Target, the phosphate-specific transport system accessory protein PhoU from Bacillota: MSPRIIFDNELKLLRENVAQMARKVEESYDELFKALAEQDENKIMELKKNDKAVSKKQREIESQCLFLITKQQPIVGDLRVVTASLKVVTDIERVGDHVSDMADLLLRLQMKDLSLFSVHVETMIMATREMLHEAVEMFIARDMEAAKRVIREDDIIDECFNKVKYDLIDSLKREVKDADECIDVLMLAKYLEKIGDHAVNIGEWEIFQETGNISDMRLL

Starting minibinder, 66 residues: QSDYIFLLQVLFEVFVKRYPEAAKKAAEFFSKIVDRYVEKNDDLTPEDLELIEKFFAEAKKVIESQ

A model of the two together, with the target as the first chain:
């Protein structure tokens, strides 16, 4: 088997490992909001322990990337593939952190139905979830057209965030005895927005992997 | 050019994270690469390529010793 074919197979295995890490974080996201729907605080507390599995997978991927670079003498294009994978893994790990932060907020909110504060929160949860899934799938498939679509979908998340914010502001203007809870819901919406931002970053890393181009903020 | 330095920076950050004590010599080579890049335009000289090779050679030794 030629050295080039062996290296390409290793890059495929790398992407599969990134996918596995992403699926662990996607599961944590799903379990978080399922636990909220079931009002199961114990499941929320156990979900926060999932960081060890995600962190272990991240370390495995980092070691794999360093091994590939030192063993194979990669050309610049291959170096872009490996470094894009490292950056995507960082974005995925930060999504995991945001899921954990949202878990803390749900406990502070005593597992209250978020629709009491804004009907747009559920839409935001669903849109953010779909965007994250699409970002992971397009990176694995190296689908640059899907990457461009994912980047455009951030507008949906931003609009949902603004609607949640306006509902909370309207609540505060009328009469608010639970201002602390409104702020916690706004923070939860902000974490959802950040997850959308990480999905955009994954899209930009895919475009970088293919072309060497990325937004100016990323290259600086 | 700046793309290449960015790629090296990403790798170096992960390398130091994973092998903090063993990375000290590799960090030396990376620091020299950055200093030379800052002091000159975009073209890689034979000396720059040698520093890059030393960085990867040191990283390889560390990884293989684990």
């Amino acid at each position: 088997m030629s050295p080039r074919i062996i290296f390409d197979n290793e890059l495929k295995l790398l992407r599969e490992n990134v996918a596995q890490m992403a699926r662990k974080v996607e599961e944590s996201y799903d379990e978080l909001f399922k636990a909220l729907a079931e009002q199961d605080e114990n499941k929320i507390m156990e979900l926060k322990k999932n960081d060890k599995a995600v962190s272990k997978k991240q370390r495995e991927i980092e070691s794999q990337c360093l091994f590939l670079i030192t063993k194979q003498q990669p050309i610049v294009g291959d170096l872009r593939v490996v470094t894009a994978s490292l950056k995507v893994v960082t974005d995925i790990e930060r999504v995991g952190d945001h899921v954990s932060d949202m878990a803390d907020l749900l406990l502070r909110l005593q597992m209250k139905d978020l629709s009491l504060f804004s009907v747009h929160v559920e839409t935001m949860i669903m849109a953010t979830r779909e965007m994250l899934h699409e970002a992971v799938e397009m990176f694995i498939a190296r689908d640059m057209e899907a990457a461009k679509r994912v980047i455009r979908e951030d507008d949906i998340i931003d609009e949902c965030f603004n609607k949640v914010k306006y509902d909370l502001i309207d609540s505060l203007k009328r009469e608010v005895k639970d201002a602390d809870e409104c702020i916690d819901v706004l923070m939860l919406a902000k974490y959802l927005e950040k997850i959308g931002d990480h999905a955009v970053n994954i899209g930009e890393w895919e475009i970088f992997q293919e072309t060497g181009n990325i937004s100016d903020m990323r290259l600086l | 050019q700046s793309d290449y330095i960015f790629l090296l920076q990403v790798l170096f950050e992960v390398f130091v994270k994973r092998y903090p004590e063993a990375a000290k010599k590799a960090a030396e080579f990376f620091s020299k690469i950055v200093d030379r890049y800052v002091e000159k335009n975009d073209d890689l000289t034979p000396e720059d390529l040698e520093l890059i090779e030393k960085f990867f050679a040191e990283a390889k030794k560390v990884i293989e010793s684990q």

The site is mostly helical. The binder's first helix lies across the target's hydrophobic L66, I69, V76, L79, L86, W205 and F208, forming salt bridges with target E62 and R80. Its third helix meets target L66, I69 and T70.

Every structure and binding outcome here is predicted by computer, not measured. Each mutant is made from and compared with the parent sequence, the best design up to that point.

## Mutant 1

After K17->A, does predicted binding go down? Yes, and the parent sequence stays. K17, in the binder's first helix, lies against target E62 and forms a salt bridge with it. Alanine has neither the charge nor the reach, a likely cause, though the mutant has no reliable docked structure to check.

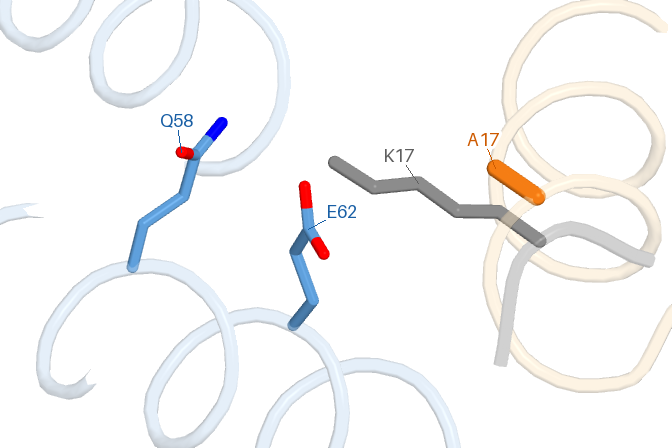
K17->A beside target Q58 and E62, with the old side chain gray, the new one orange and target residues blue. Dashes in these pictures mark polar contacts in a single prediction; the description keeps to bonds found in a majority of the models.

## Mutant 2

Is Y4->P predicted to be the better binder? No, it does worse and is dropped. Y4 covers target V76 and L79, while the mutant cannot be placed with confidence. Proline may give up that cover or distort the start of the first helix.

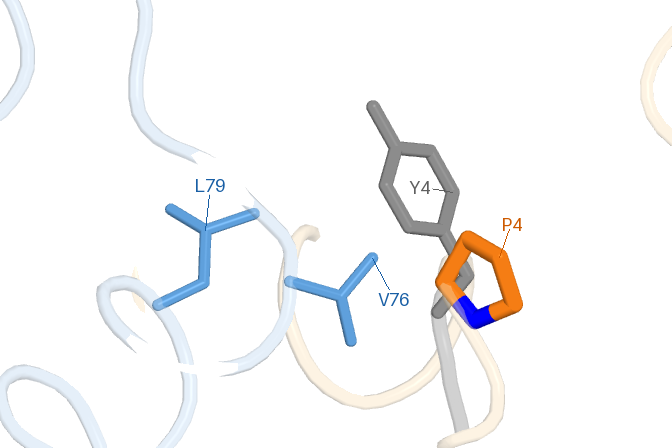
Y4->P near target V76 and L79.

## Mutant 3

What happens to predicted affinity with Y19->W + I63->W? It falls, so neither change is kept. Y19, in a loop, touches target L66, and I63, in the third helix, touches target L66 and T70. Two tryptophans may crowd this patch, but the mutant's placement is uncertain and neither can be blamed alone.

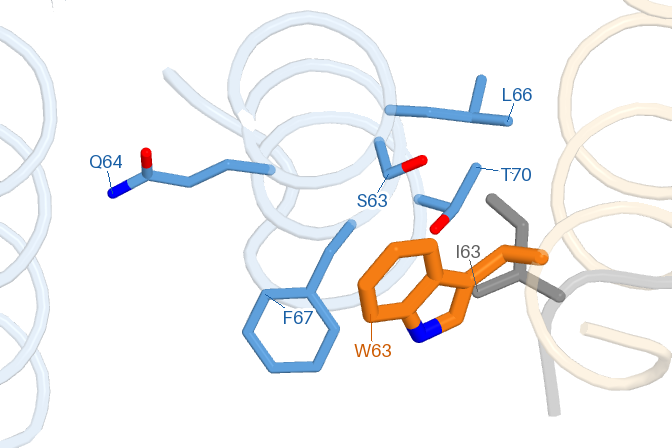
I63->W with target S63, L66, F67 and T70.

## Mutant 4

Does D3->N + V14->N + R18->K lower predicted binding? Yes, and the parent sequence stands. D3 pairs with target R80, V14 nestles against target E62, L66 and L86, and R18 lies on target R59, E62 and L66. No dependable complex emerges. Losing the acid or putting a polar amide among leucines could each hurt, while lysine keeps a positive charge near target R59.

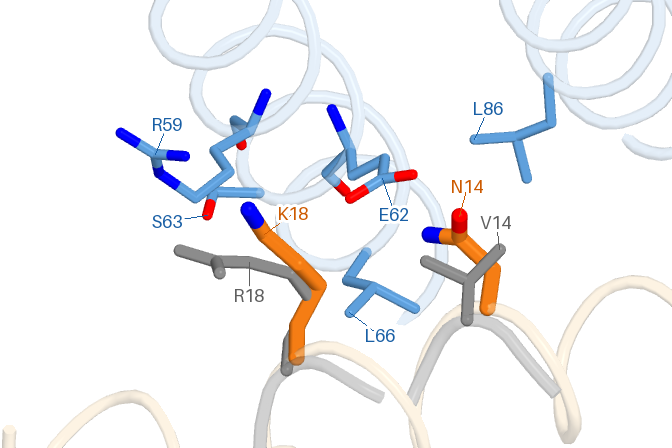
R18->K and V14->N, laid onto the earlier pose, with target R59, E62, S63, L66 and L86.

## Mutant 5

Is K17->V + I63->Y expected to bind better? No, worse, and it is set aside without a trustworthy docked structure. Valine cannot form the salt bridge to target E62, and tyrosine adds bulk by target L66 and T70. Both echo earlier losses, so either could be responsible.

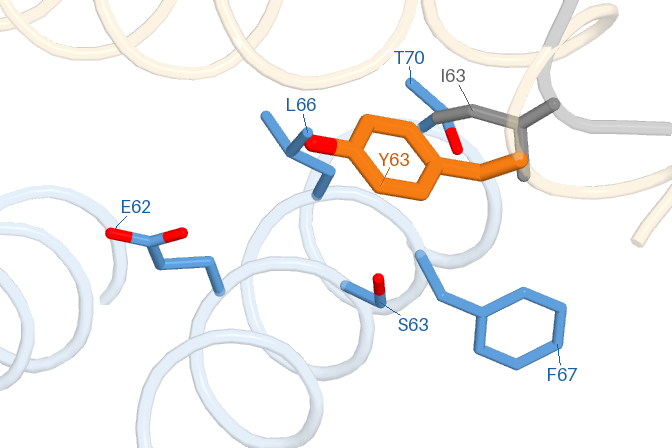
I63->Y, laid onto the earlier pose, near target L66, F67 and T70.

## Mutant 6

How does modelled affinity respond to R18->H? It rises, and this becomes the parent sequence. Arginine holds a positive charge close to target R59. Histidine keeps the contacts with target R59, E62 and L66 and adds hydrogen bonds to target E62 and S63. A mostly neutral ring probably helps both by easing repulsion and by supplying those bonds.

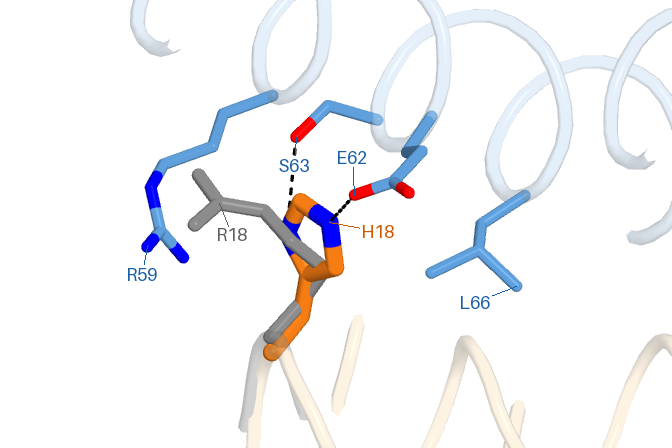
R18->H among target R59, E62, S63 and L66.

## Mutant 7

After I5->L, does computed binding drop? No, it stays about level, and I5 is retained. Neither side chain at this first-helix position steadily touches the target, so the swap probably has little to act on.

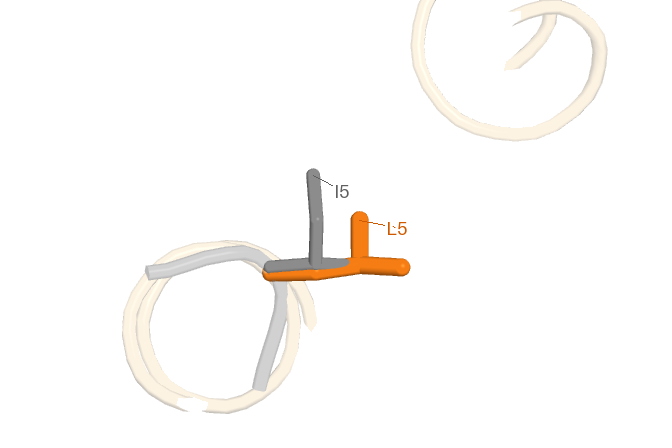
I5->L, with no target residue close enough to draw.

## Mutant 8

Is L7->H + K24->G predicted to be the better binder? Yes, and both changes carry forward. Like leucine, H7 fits against target L79, R80, T83 and F208, but it also hydrogen-bonds to T83, while binder L11 loses touch with that threonine. Position 24, in the second helix, has no lasting target contact either way. The new bond is a plausible cause, though the changes are not tested apart.

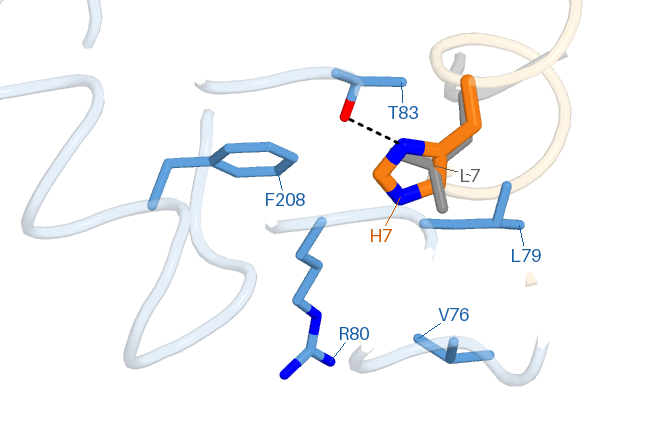
L7->H with target L79, R80, T83 and F208.

## Mutant 9

What does A59->I do to predicted affinity? It rises, giving a new parent sequence. Neither residue at this third-helix position holds a contact with the target, so the interface does not explain the gain. Isoleucine might fill out the binder's own core.

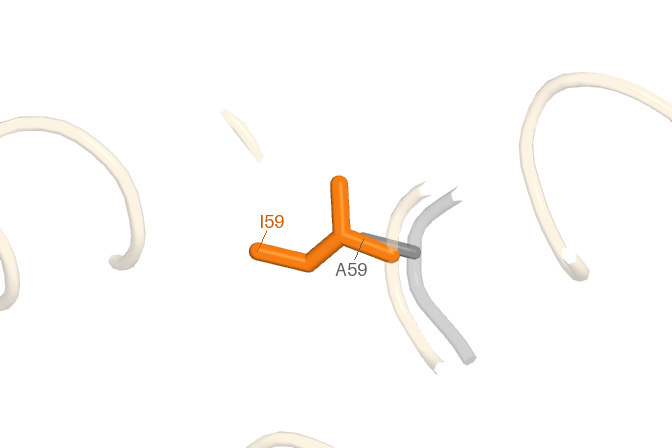
A59->I, with no target residue in drawing range.

## Mutant 10

Does F6->L + V10->L weaken predicted binding? Yes, and the pair is discarded. F6 rests against target K87, W205, F208 and I214, whereas L6 reaches only target L219. L10 keeps valine's contacts with target T83, L86 and K87, and binder Q9 picks up target L220. The missing aromatic ring is the likelier cause, though this pair cannot establish that.

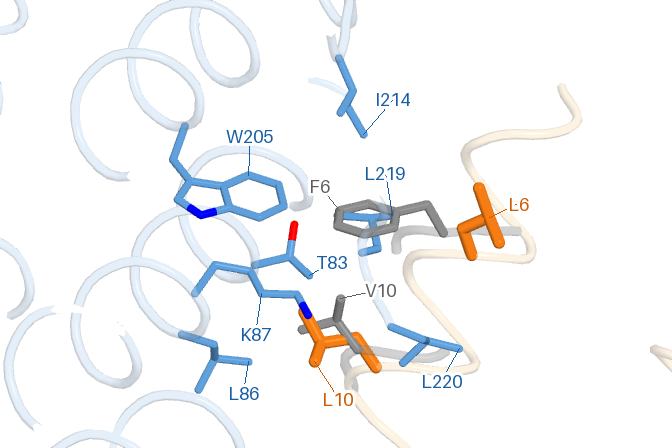
F6->L and V10->L near target T83, L86, K87, W205, I214 and L219.

## Mutant 11

Is F56->S expected to bind better? No, far worse, so F56 stays. From the third helix, phenylalanine touches target I69, and serine does not. Binder H18 also loses its hydrogen bond to target S63, and binder I63 its contact with target L66. These wider losses suggest that the ring helps hold the binder's helices in position.

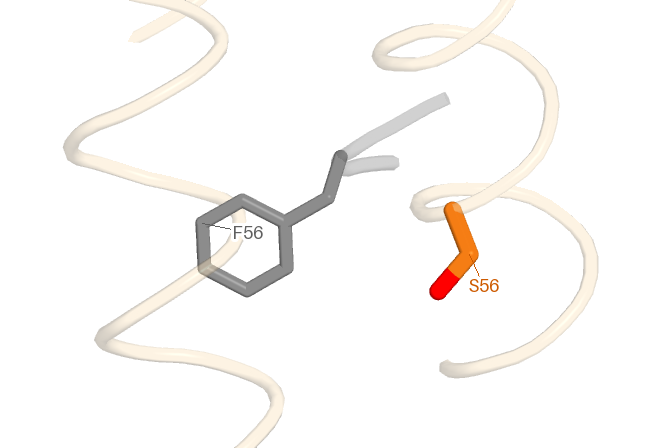
F56->S, with the old binder laid onto the new pose and no target residue near enough to draw.

## Mutant 12

What happens to computed affinity with Q1->M + Y4->M? It holds about steady, and neither is adopted. Position 1, at the binder's tip, makes no regular contact before or after. Y4 has none in this parent sequence either, and M4 touches target L79 to no evident benefit. Position 4 seems not to need a ring, so proline's earlier cost may lie in the backbone.

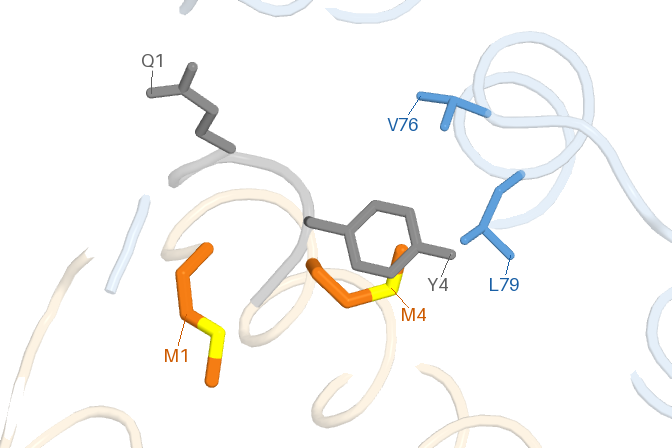
Y4->M and Q1->M, with target V76 and L79.

## Mutant 13

After F6->S, does predicted binding go down? Yes, and F6 remains. Serine gives up target K87, W205, F208 and I214 and only grazes target L219. This isolated change supports the idea that the target's aromatic patch favors a large ring.

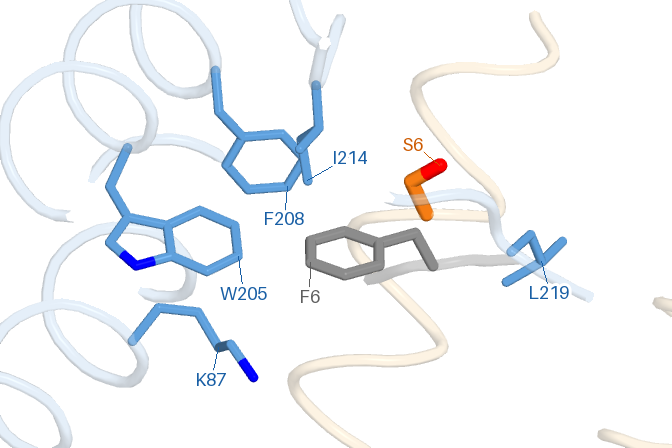
F6->S with target K87, W205, F208, I214 and L219.

## Mutant 14

Is D3->E + T45->D + I63->V predicted to be the better binder? Yes, and all three enter the parent sequence. The longer E3 keeps the salt bridge to target R80 and also reaches target G212. V63 retains target T70 but lets go of L66, which binder Y19 now touches. Loop position 45 stays off the interface. Extra reach at 3 or less bulk at 63 may help, but the credit cannot be divided.

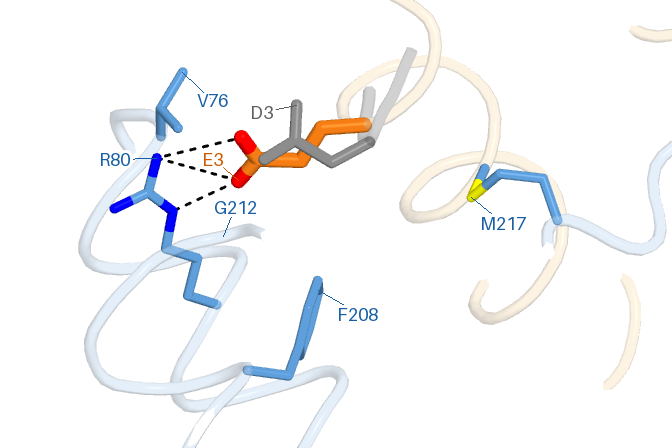
D3->E near target R80, F208 and G212.

## Mutant 15

How does predicted affinity respond to S2->N? It is essentially unchanged, and S2 is kept. At the start of the first helix, asparagine touches target I214, where serine has no steady partner. A polar amide against a hydrophobic side chain probably offers little.

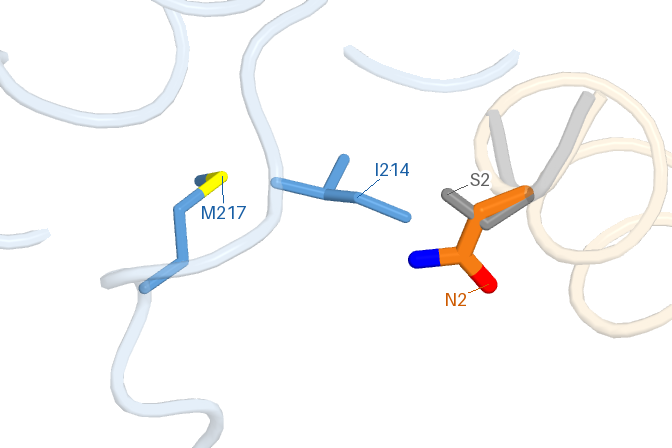
S2->N beside target I214 and M217.

## Mutant 16

Does V10->Y + L11->A + K17->E reduce modelled binding? Yes, sharply, and none is kept. Y10 holds target T83 and K87 but loses L86. A11 only brushes target L66 and I69, where leucine sits against I69. E17 turns the salt bridge with target E62 into a meeting of like charges. Binder F6 also slips off target W205 and I214. New contacts from binder E3, Q9 and F15 evidently do not compensate, and any of the three changes could contribute.

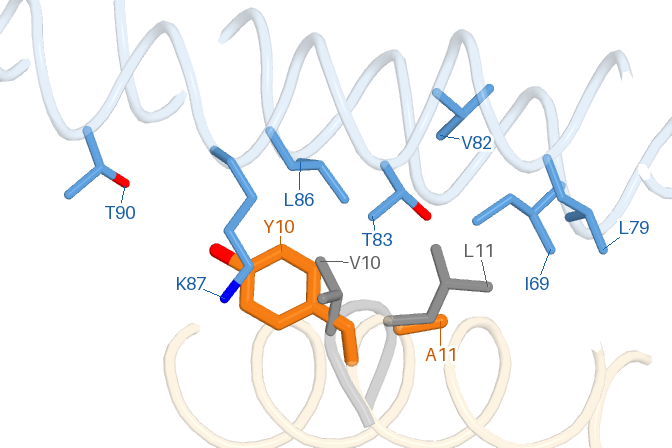
V10->Y and L11->A near target I69, T83, L86 and K87.

## Mutant 17

Is L11->I expected to bind better? No, comparably, so L11 stays. Both side chains meet target I69, suggesting that either hydrophobic shape serves here.

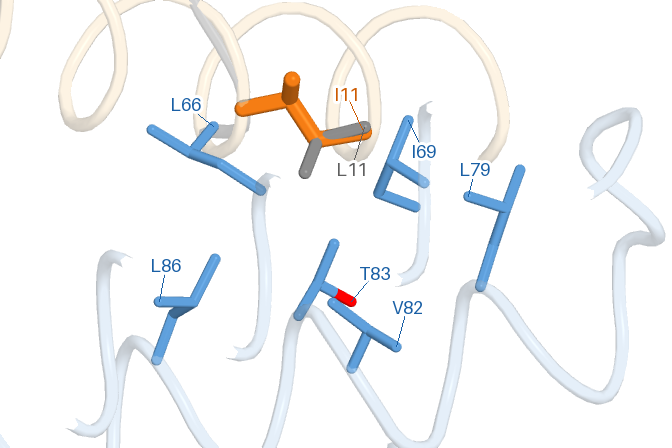
L11->I with target L66, I69, T83 and L86.

## Mutant 18

What happens to predicted affinity with Q9->E? It barely moves, and the parent sequence is unchanged. Q9, in the first helix, only skims target L219, and glutamate has no consistent contact, so there seems little to lose.

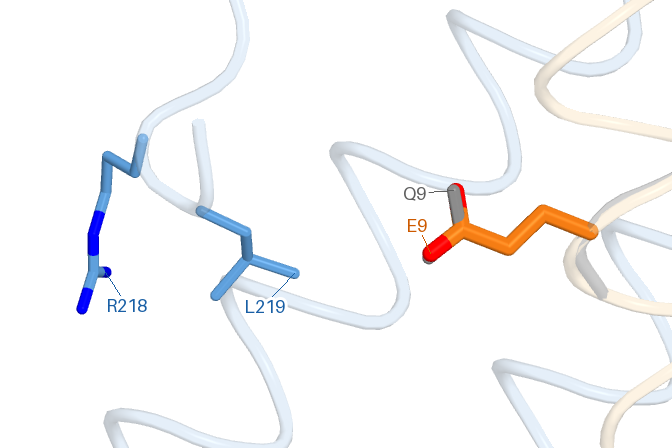
Q9->E near target R218 and L219.

## The resulting design

The best design overall is mutant 14: QSEYIFHLQVLFEVFVKHYPEAAGKAAEFFSKIVDRYVEKNDDLDPEDLELIEKFFAEIKKVVESQ

It carries D3->E + L7->H + R18->H + K24->G + T45->D + A59->I + I63->V. It is predicted to bind far better than the starting design, with a confidently modelled interface.

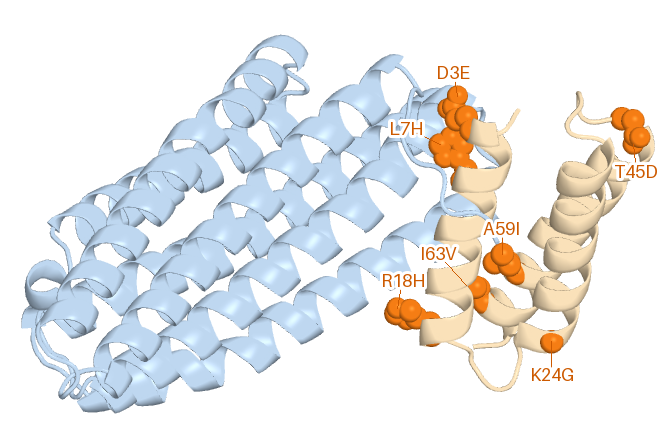
The final complex, with the target pale blue, the binder pale orange and the side chains that differ from the start as orange spheres.

## What the target favors

The predictions favor a first helix with a hydrophobic face and well-placed polar partners. That means an aromatic ring at binder position 6 for target W205 and F208, valines at 10 and 14 by target L86, and leucine or isoleucine at 11 for target I69. Among the polar positions, they favor lysine at 17 for target E62 and histidine at 18 for target E62 and S63. An acid at 3 for target R80 and histidine at 7 for target T83 also belong to the best design, though neither is tested alone.

In the third helix, they favor phenylalanine at 56 against target I69, isoleucine at 59, and a compact hydrophobic residue at 63 by target T70.

The predictions argue against proline at 4, serine at 6 or 56, loss of the positive charge at 17, and arginine at 18 beside target R59. Large rings at 10 or 63 also look unfavorable, although they appear only alongside other changes.